The starting design is a 115-residue nanobody modelled against an XRE family transcriptional regulator from Bifidobacteriaceae.

Target sequence: MSNLDYNLPEPTKAQLEYARYLSRFQAPRERRTLFARTESDIAAAFREETANHSWNADDLASQAGIDPRFADALLQRGEAPIEAVFSAADALGIDIAALPLSSLGNTR

Starting nanobody: QVQLVESGGALVQPGGSLRLSCAASGFTSSINAVRWYRQAPGKEREWVAGMRVPSGFKSYEDSVKGRFTISRDDARNTVYLQMNSLKPEDTAVYYCNVYAGRDYWGQGTQVTVSS

Predicted structure:
């Protein structure tokens, strides 16, 4: 649960109507939106989704096409080059909405 | 039956370029990801580059970033590694890896960078 959700402005009428329109198409329930404030949030979310797929770290690396060391670091500490984070997220069905500033500076 | 056939390995001078190819055939499952690994004499096999196939996201080991490019020709089921500005430390056997429900490996192709 993100702290940002508690202070969001009230949606406009147009935003509400568009949200109702989208709900008719029944967005895939297996995709998860991640709003990470810290690298710990990244690690927790990615561990949870990796477990939901019955994968270990090597499976995640293989599915995402990334260095196994990045998969390990991602699951343990939420630390990986930004490209590896997005590759792993795509494999796990995670839509990244926000990342902490430390992850943005980790461009490797 | 699944086959990965690598080609393009050669002897080149420092600063030269090579393009490695990995022709993939016989896959009955969707290909999820493709990777290149390399193994230099006396060293462990190490990851060089990878691509998540559905999204196209690519990533690279630090020492090759900016010099190597992984790509894929979807129509030909072929994975490439374009290697520019080659250095003696790039000397290794290069392996193609494809993940499609499990890992599949090619036989390797030798790249030697020497004066």
């Amino acid at each position: 649960m993100s702290n940002l959700d508690y202070n969001l402005p009230e949606p406009t009428k147009a935003q509400l109507e568009y949200a109702r329109y989208l709900s008719r198409f029944q967005a895939p329930r297996e995709r998860r939106t991640l709003f990470a404030r810290t690298e710990s949030d990244i690690a927790a979310a990615f561990r949870e989704e990796t477990a939901n797929h019955s994968w270990n770290a090597d499976d995640l690396a293989s599915q995402a096409g990334i260095d196994p060391r990045f998969a390990d670091a991602l699951l343990q500490r939420g630390e990986a080059p930004i490209e590896a984070v997005f590759s792993a997220a795509d494999a796990l069905g995670i839509d990244i909405a926000a990342l902490p500033l430390s992850s943005l500076g980790n461009t490797r | 039956q699944v086959q990965l056939v690598e080609s393009g390995g050669a002897l080149v001078q420092p600063g030269g370029s090579l393009r490695l190819s990995c022709a993939a055939s016989g896959f009955t499952s969707s290909i999820n990801a493709v990777r290149w690994y390399r193994q230099a004499p006396g060293k462990e096999r190490e990851w060089v580059a990878g691509m998540r196939v559905p999204s196209g996201f690519k990533s690279y080991e630090d020492s090759v970033k900016g010099r190597f490019t992984i790509s894929r020709d979807d129509a030909r089921n072929t994975v490439y590694l374009q290697m520019n500005s080659l250095k003696p430390e790039d000397t290794a056997v290069y392996y193609c890896n494809v993940y499609a429900g499990r890992d599949y490996w090619g036989q390797g192709t030798q790249v030697t960078v020497s004066s």

Residues are numbered sequentially along each chain, without an antibody numbering scheme. The nanobody sits across two neighbouring patches. At the first, its Arg35 (CDR1), Tyr99 and Asp103 (CDR3) gather around the target's helical Ser62, while framework Trp47 rests on target Ile66, Asp67 and Phe70. At the second, CDR2 residues Arg52, Ser55 and Phe57 meet the target helix bearing Phe86, Ser87 and Asp90.

All structures and binding effects here are computed, and only experiments could confirm them. Each variant is compared with the parent, the best design up to that point.

## Variant 1: F57I

F57I, in CDR2, outperforms the starting design in silico. Phenylalanine lies against target Phe86, Ser87 and Asp90; isoleucine keeps Phe86 and Ser87 but trades Asp90 for Glu83. A compact, branched side chain may fit this helix face better than a flat ring. Although the binder's Arg35 loses its packing against target Ser62, Ile57 is carried forward.

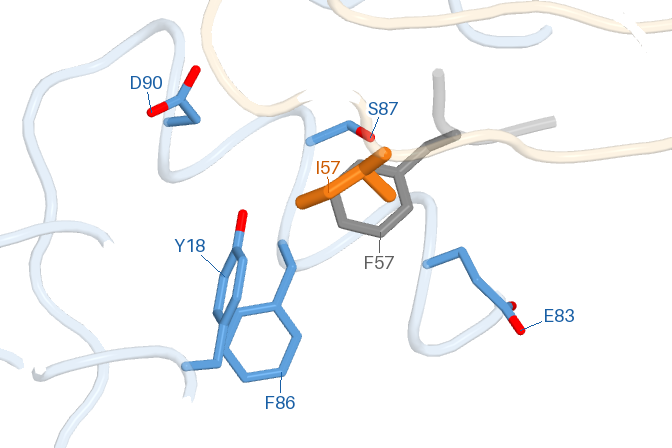
F57I beside target Glu83, Phe86, Ser87 and Asp90, with the old side chain in gray, the new in orange and target residues in blue. In every panel, a dashed line is a polar contact in that particular model; a bond that most other predictions lack is treated as absent in the text.

## Variant 2: K58T

With K58T, next door in CDR2, computed binding holds steady. Lysine and threonine both merely graze target Glu83, so the positive charge seems to contribute little. The parent keeps Lys58.

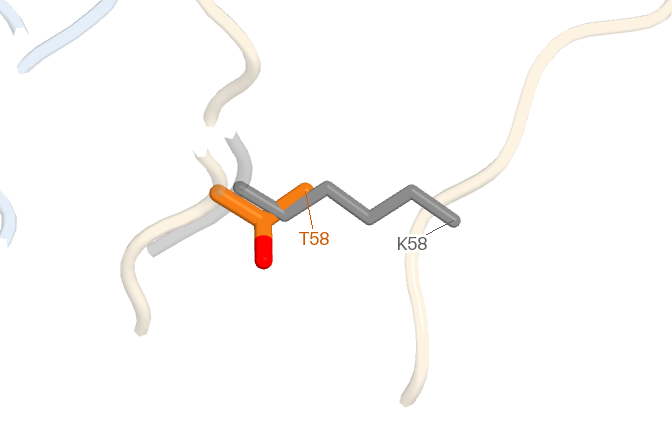
K58T, with no target residue near enough to draw.

## Variant 3: A33Y

The CDR1 substitution A33Y scores far below the parent. Alanine sits lightly against the target stretch from Ser62 to Gly65, whereas with tyrosine no reliable complex is predicted. There is probably no room for an aromatic ring so near the target backbone.

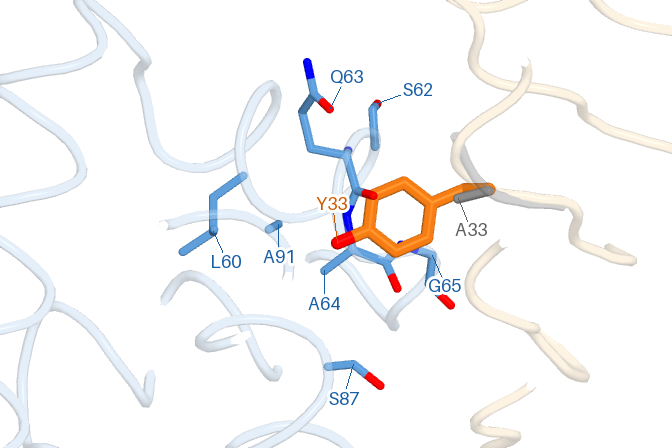
A33Y laid onto the parent's pose, with target residues including Ser62, Gln63, Ala64 and Gly65.

## Variant 4: N32A

Computed binding goes up with N32A, also in CDR1. Both asparagine and alanine only brush target Gln63, so the contacts do not explain the gain. Ala32 joins Ile57 in the new parent.

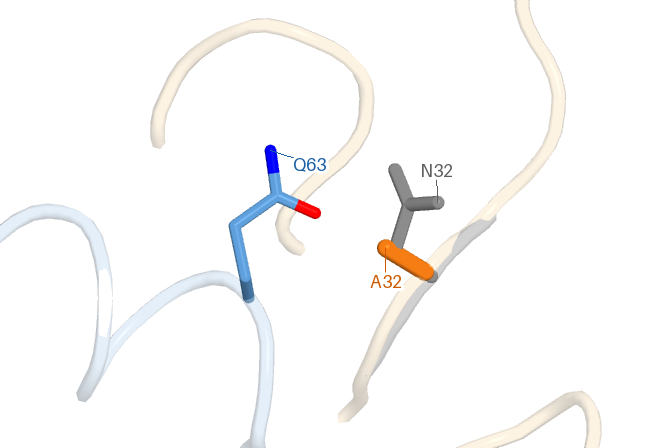
N32A next to target Gln63.

## Variant 5: A33S

A33S scores above the parent. Where alanine makes only glancing contact, serine forms a hydrogen bond to the backbone of target Ser62. Its hydroxyl adds little bulk, which plausibly lets it reach a polar partner in a tight space. Ser33 is kept, and the parent now carries F57I+N32A+A33S.

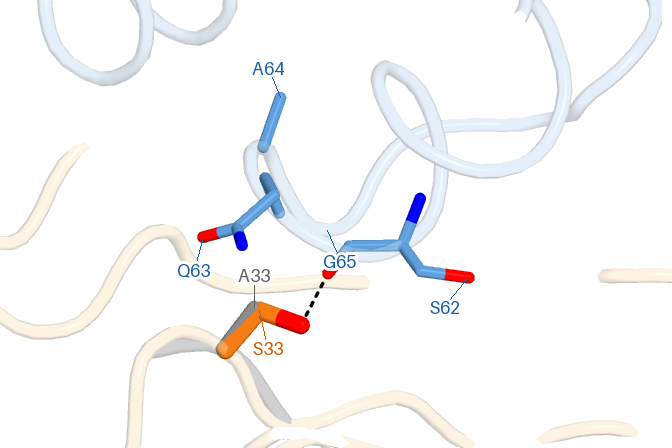
A33S alongside target Ser62, Gln63, Ala64 and Gly65.

## Variant 6: R35N

R35N underperforms badly in silico. In the parent, Arg35 hydrogen-bonds to target Ser62 and lies against both it and Gly65. The asparagine variant has no dependable placement on the target. Asparagine can also donate hydrogen bonds, but it is neutral and probably too short to span this gap.

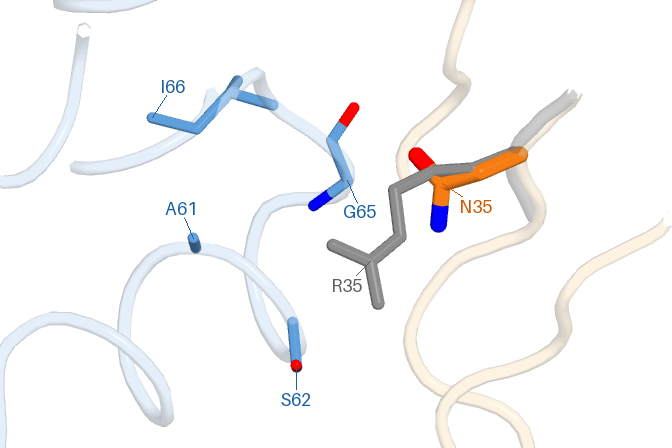
R35N superimposed on the parent's pose, near target Ala61, Ser62, Gly65 and Ile66.

## Variant 7: S33V

With S33V, computed binding goes down sharply. Valine lacks the hydroxyl that bonds to the backbone of target Ser62, and the model cannot settle on a binding position. Alanine lacks it too and is tolerated, so the likelier problem is valine's branched bulk, in keeping with the tyrosine result.

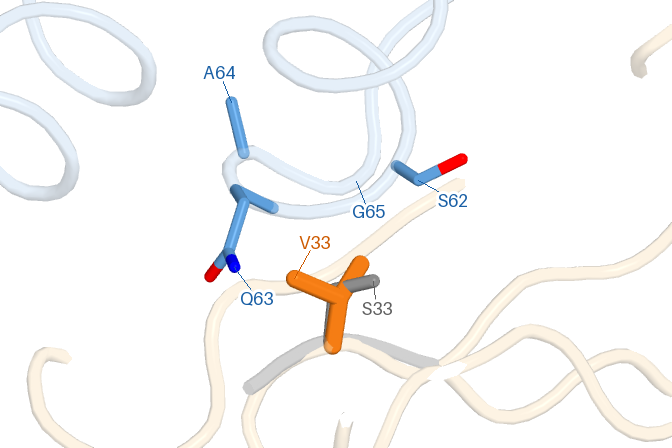
S33V placed on the parent's pose, facing target Ser62 through Gly65.

## Variant 8: Y99S

Y99S, in CDR3, scores level with the parent. Tyrosine rests on target Ser62 and Gln63. Serine gives up Gln63 but still touches Ser62 and adds a hydrogen bond to its backbone. The ring appears dispensable, though Tyr99 stays because the substitution brings no clear gain.

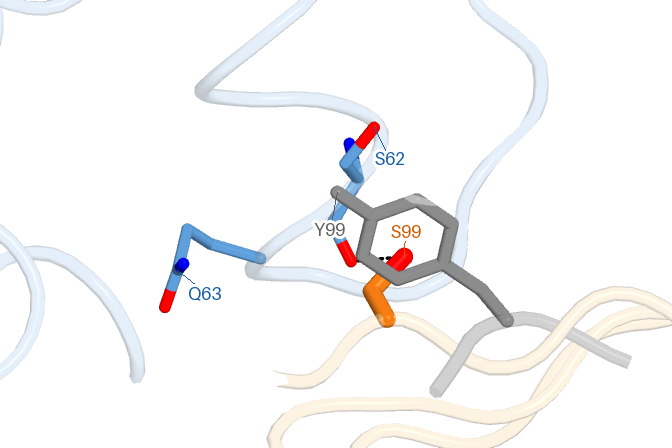
Y99S with target Ser62 and Gln63.

## Variant 9: K58T

K58T, now made on the parent carrying Ala32 and Ser33, again leaves computed binding about the same. Either side chain only skims target Glu83, which suggests a peripheral position in both backgrounds. Lys58 remains.

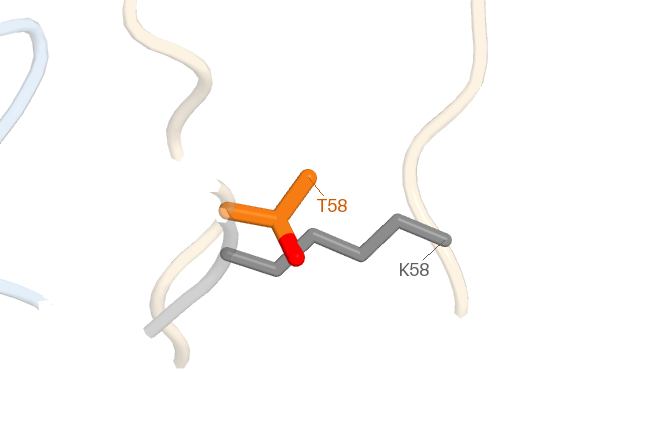
K58T in the later parent, with no target residue within drawing range.

## Variant 10: R102K

The CDR3 substitution R102K performs much like the parent in silico. Neither residue makes a lasting contact with the target, and the positive charge is preserved, so little changes at the interface. Arg102 is retained.

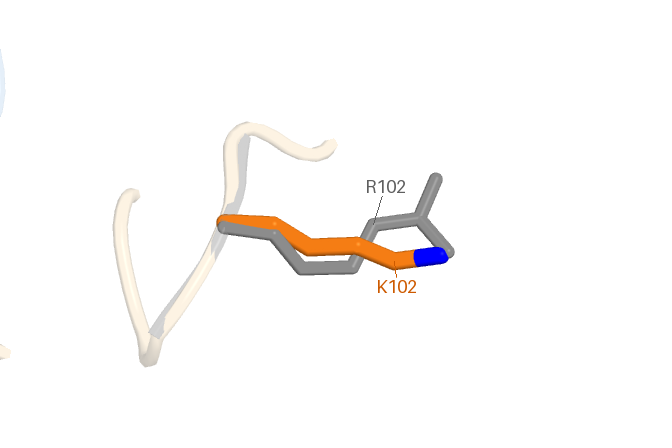
R102K, with no target residue close enough to appear.

## Variant 11: S55T

Computed binding hardly moves with S55T. In this parent, Ser55 of CDR2 leans on target Asp90 without the hydrogen bond it makes in the starting design. Threonine does the same, its extra methyl group apparently neither helping nor interfering. The parent keeps serine.

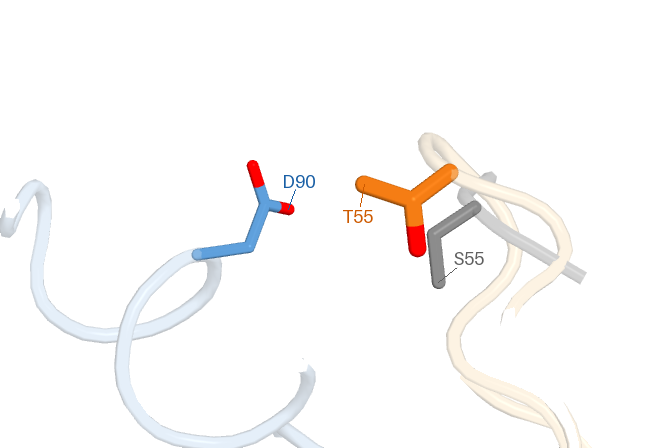
S55T beside target Asp90.

## Variant 12: R52Y

R52Y falls far below the parent in silico. Arg52 ties the two target patches together: it hydrogen-bonds to the Gln63 backbone, lies against Ala64, Ser87, Asp90 and Ala91, and forms a salt bridge with Asp90. Tyrosine yields no trustworthy complex. A rigid, neutral ring presumably cannot replace a flexible chain with a charged tip.

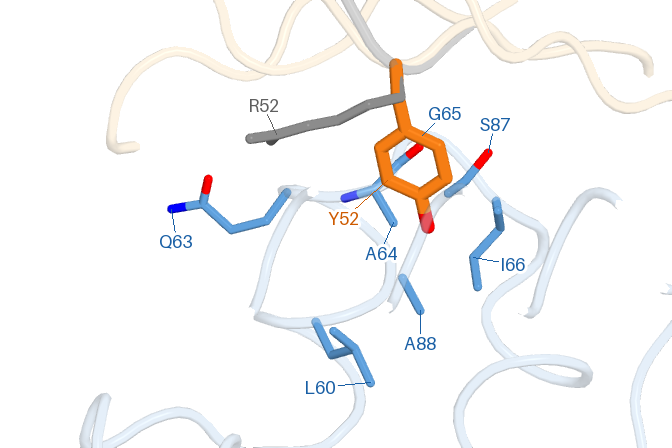
R52Y overlaid on the parent's pose, among target residues including Gln63, Ala64 and Ser87.

## Variant 13: Y99R

For Y99R, computed binding drops steeply. Tyrosine's packing against target Ser62 and Gln63 gives way to an uncertain pose. Since serine is tolerated, losing the ring is unlikely to be the cause. Arginine may instead bring unwelcome length or positive charge to a patch already served by the binder's Arg35.

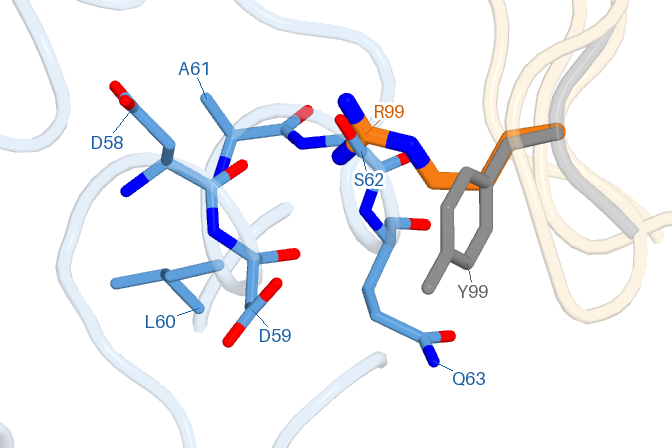
Y99R laid onto the parent's pose, near the target stretch from Asp58 to Gln63.

## Variant 14: D103W

D103W scores far below the parent. Asp103, in CDR3, hydrogen-bonds to target Ser62, while the tryptophan variant finds no convincing position on the target. The substitution removes a charged hydrogen-bond acceptor and adds a large ring, and either change could be responsible.

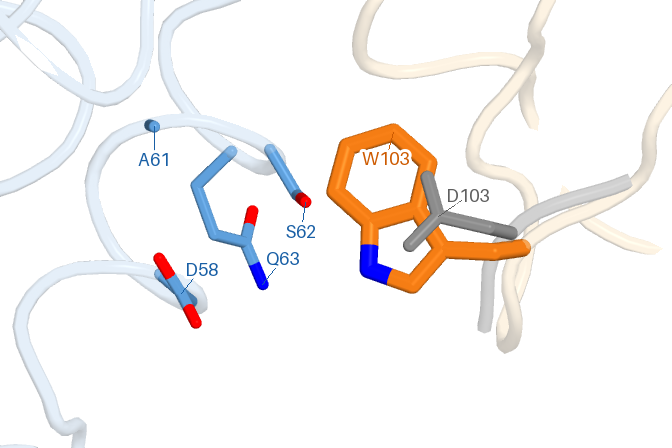
D103W superimposed on the parent's pose, with target Asp58, Ala61, Ser62 and Gln63.

## Variant 15: R52Q

R52Q underperforms the parent by a wide margin in silico. Glutamine still touches target Ala64, Ser87 and Asp90, and it hydrogen-bonds to Asp90 and the Ser87 backbone. However, the salt bridge, the bond to the Gln63 backbone and the Ala91 contact all disappear. Together with tyrosine, this suggests that the site needs arginine's charge and reach, and that neutral hydrogen bonds are a poor replacement.

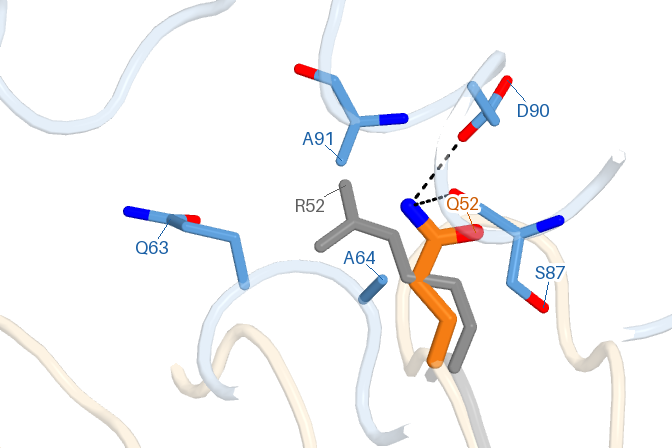
R52Q among target Gln63, Ala64, Ser87, Asp90 and Ala91.

## Variant 16: P54V

Computed binding goes down heavily with P54V, in CDR2. Proline only grazes target Asp90, and valine makes no stable contact, but the binder's Arg52 also loses its packing on target Ser87. Proline restricts backbone motion, so it may shape the loop that positions Arg52. A residue can matter while hardly touching the target.

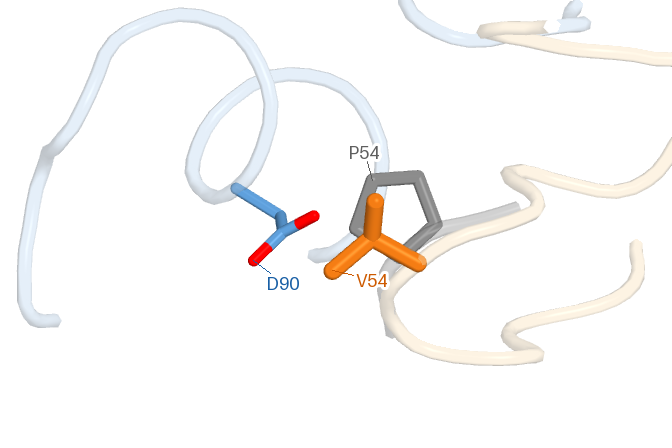
P54V near target Asp90.

## Variant 17: A32K

A32K scores about the same as the parent. Ala32 has by now settled against target Gln63, which lysine only brushes. That a long, charged side chain is accepted suggests there is spare room, and that small size alone does not explain alanine's advantage over asparagine. Ala32 stays.

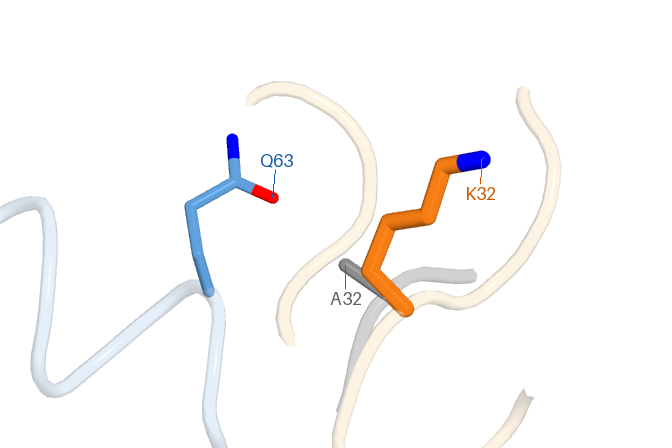
A32K next to target Gln63.

## Variant 18: G50D

With G50D, in CDR2, the design scores far below the parent. The binder's Gly50 makes faint contact with target Gly65, and aspartate leaves the complex without a reliable pose. Facing glycines let two backbones approach closely, so an added carboxylate probably crowds the gap and is costly to bury.

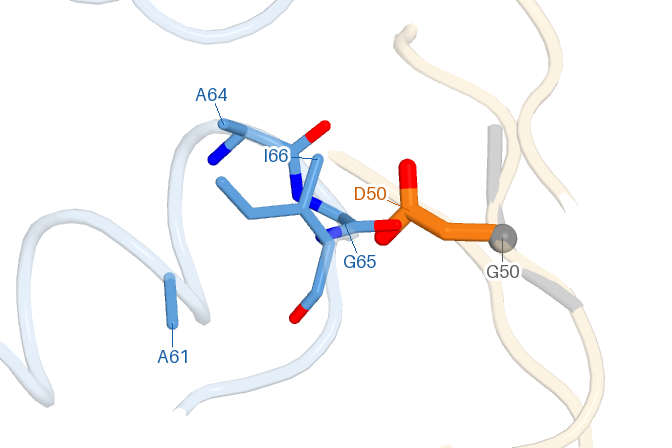
G50D placed on the parent's pose, with target Ala61, Ala64, Gly65 and Ile66.

## Variant 19: Y99A

Y99A matches the parent in silico. Alanine keeps tyrosine's contact with target Ser62 but not with Gln63, and the binder's Arg35 loses its hydrogen bond to Ser62. As with serine, the ring seems optional. The result also hints that Arg35 offers more than that hydrogen bond. Tyr99 is retained.

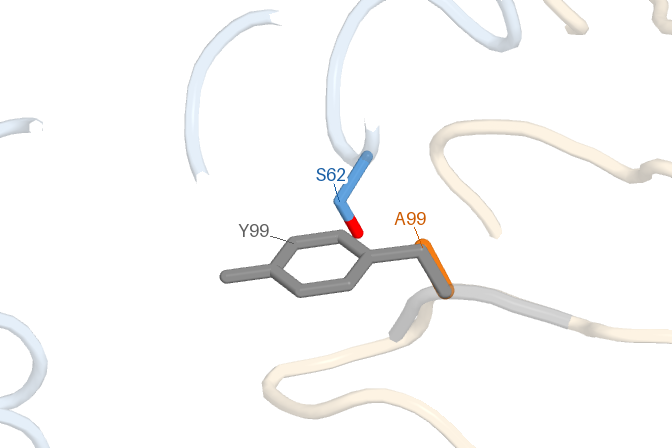
Y99A beside target Ser62, with the parent laid onto the variant's pose.

## The final design

The best design is variant 5, carrying F57I+N32A+A33S. It far outperforms the starting design in silico, and its interface is predicted with confidence.

Final nanobody: QVQLVESGGALVQPGGSLRLSCAASGFTSSIASVRWYRQAPGKEREWVAGMRVPSGIKSYEDSVKGRFTISRDDARNTVYLQMNSLKPEDTAVYYCNVYAGRDYWGQGTQVTVSS

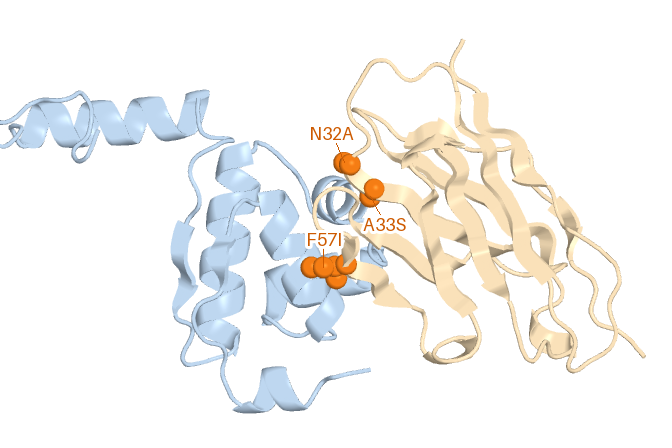
The whole final complex, with the target in pale blue, the binder in pale orange and side chains that differ from the start as orange spheres.

## What this target wants

Around target Ser62, the predictions favor a cluster of polar binder residues: a long Arg35, a hydrogen-bond acceptor at Asp103, and a small Ser33 that reaches the target backbone. At the helix bearing target Asp90, they favor Arg52 for its salt bridge and its reach back to Gln63, Pro54 as a likely support for that loop, and a branched, hydrophobic Ile57 against target Glu83, Phe86 and Ser87.

The binder's framework also takes part in the final model. Its Trp47 covers target Ile66, Asp67 and Phe70, its Asp62 forms a salt bridge with target Arg108, and its Lys65 forms one with target Glu83. No variant tests these positions.

There is some freedom elsewhere in the binder. Position 32 does as well with lysine as with alanine, position 99 accepts tyrosine, serine or alanine, and threonine at 55 or 58 or lysine at 102 makes little computed difference. The predictions argue against branched or aromatic bulk at 33, aspartate in place of Gly50, arginine at 99, tryptophan at 103, valine in place of Pro54, and trading Arg35 or Arg52 for a neutral residue.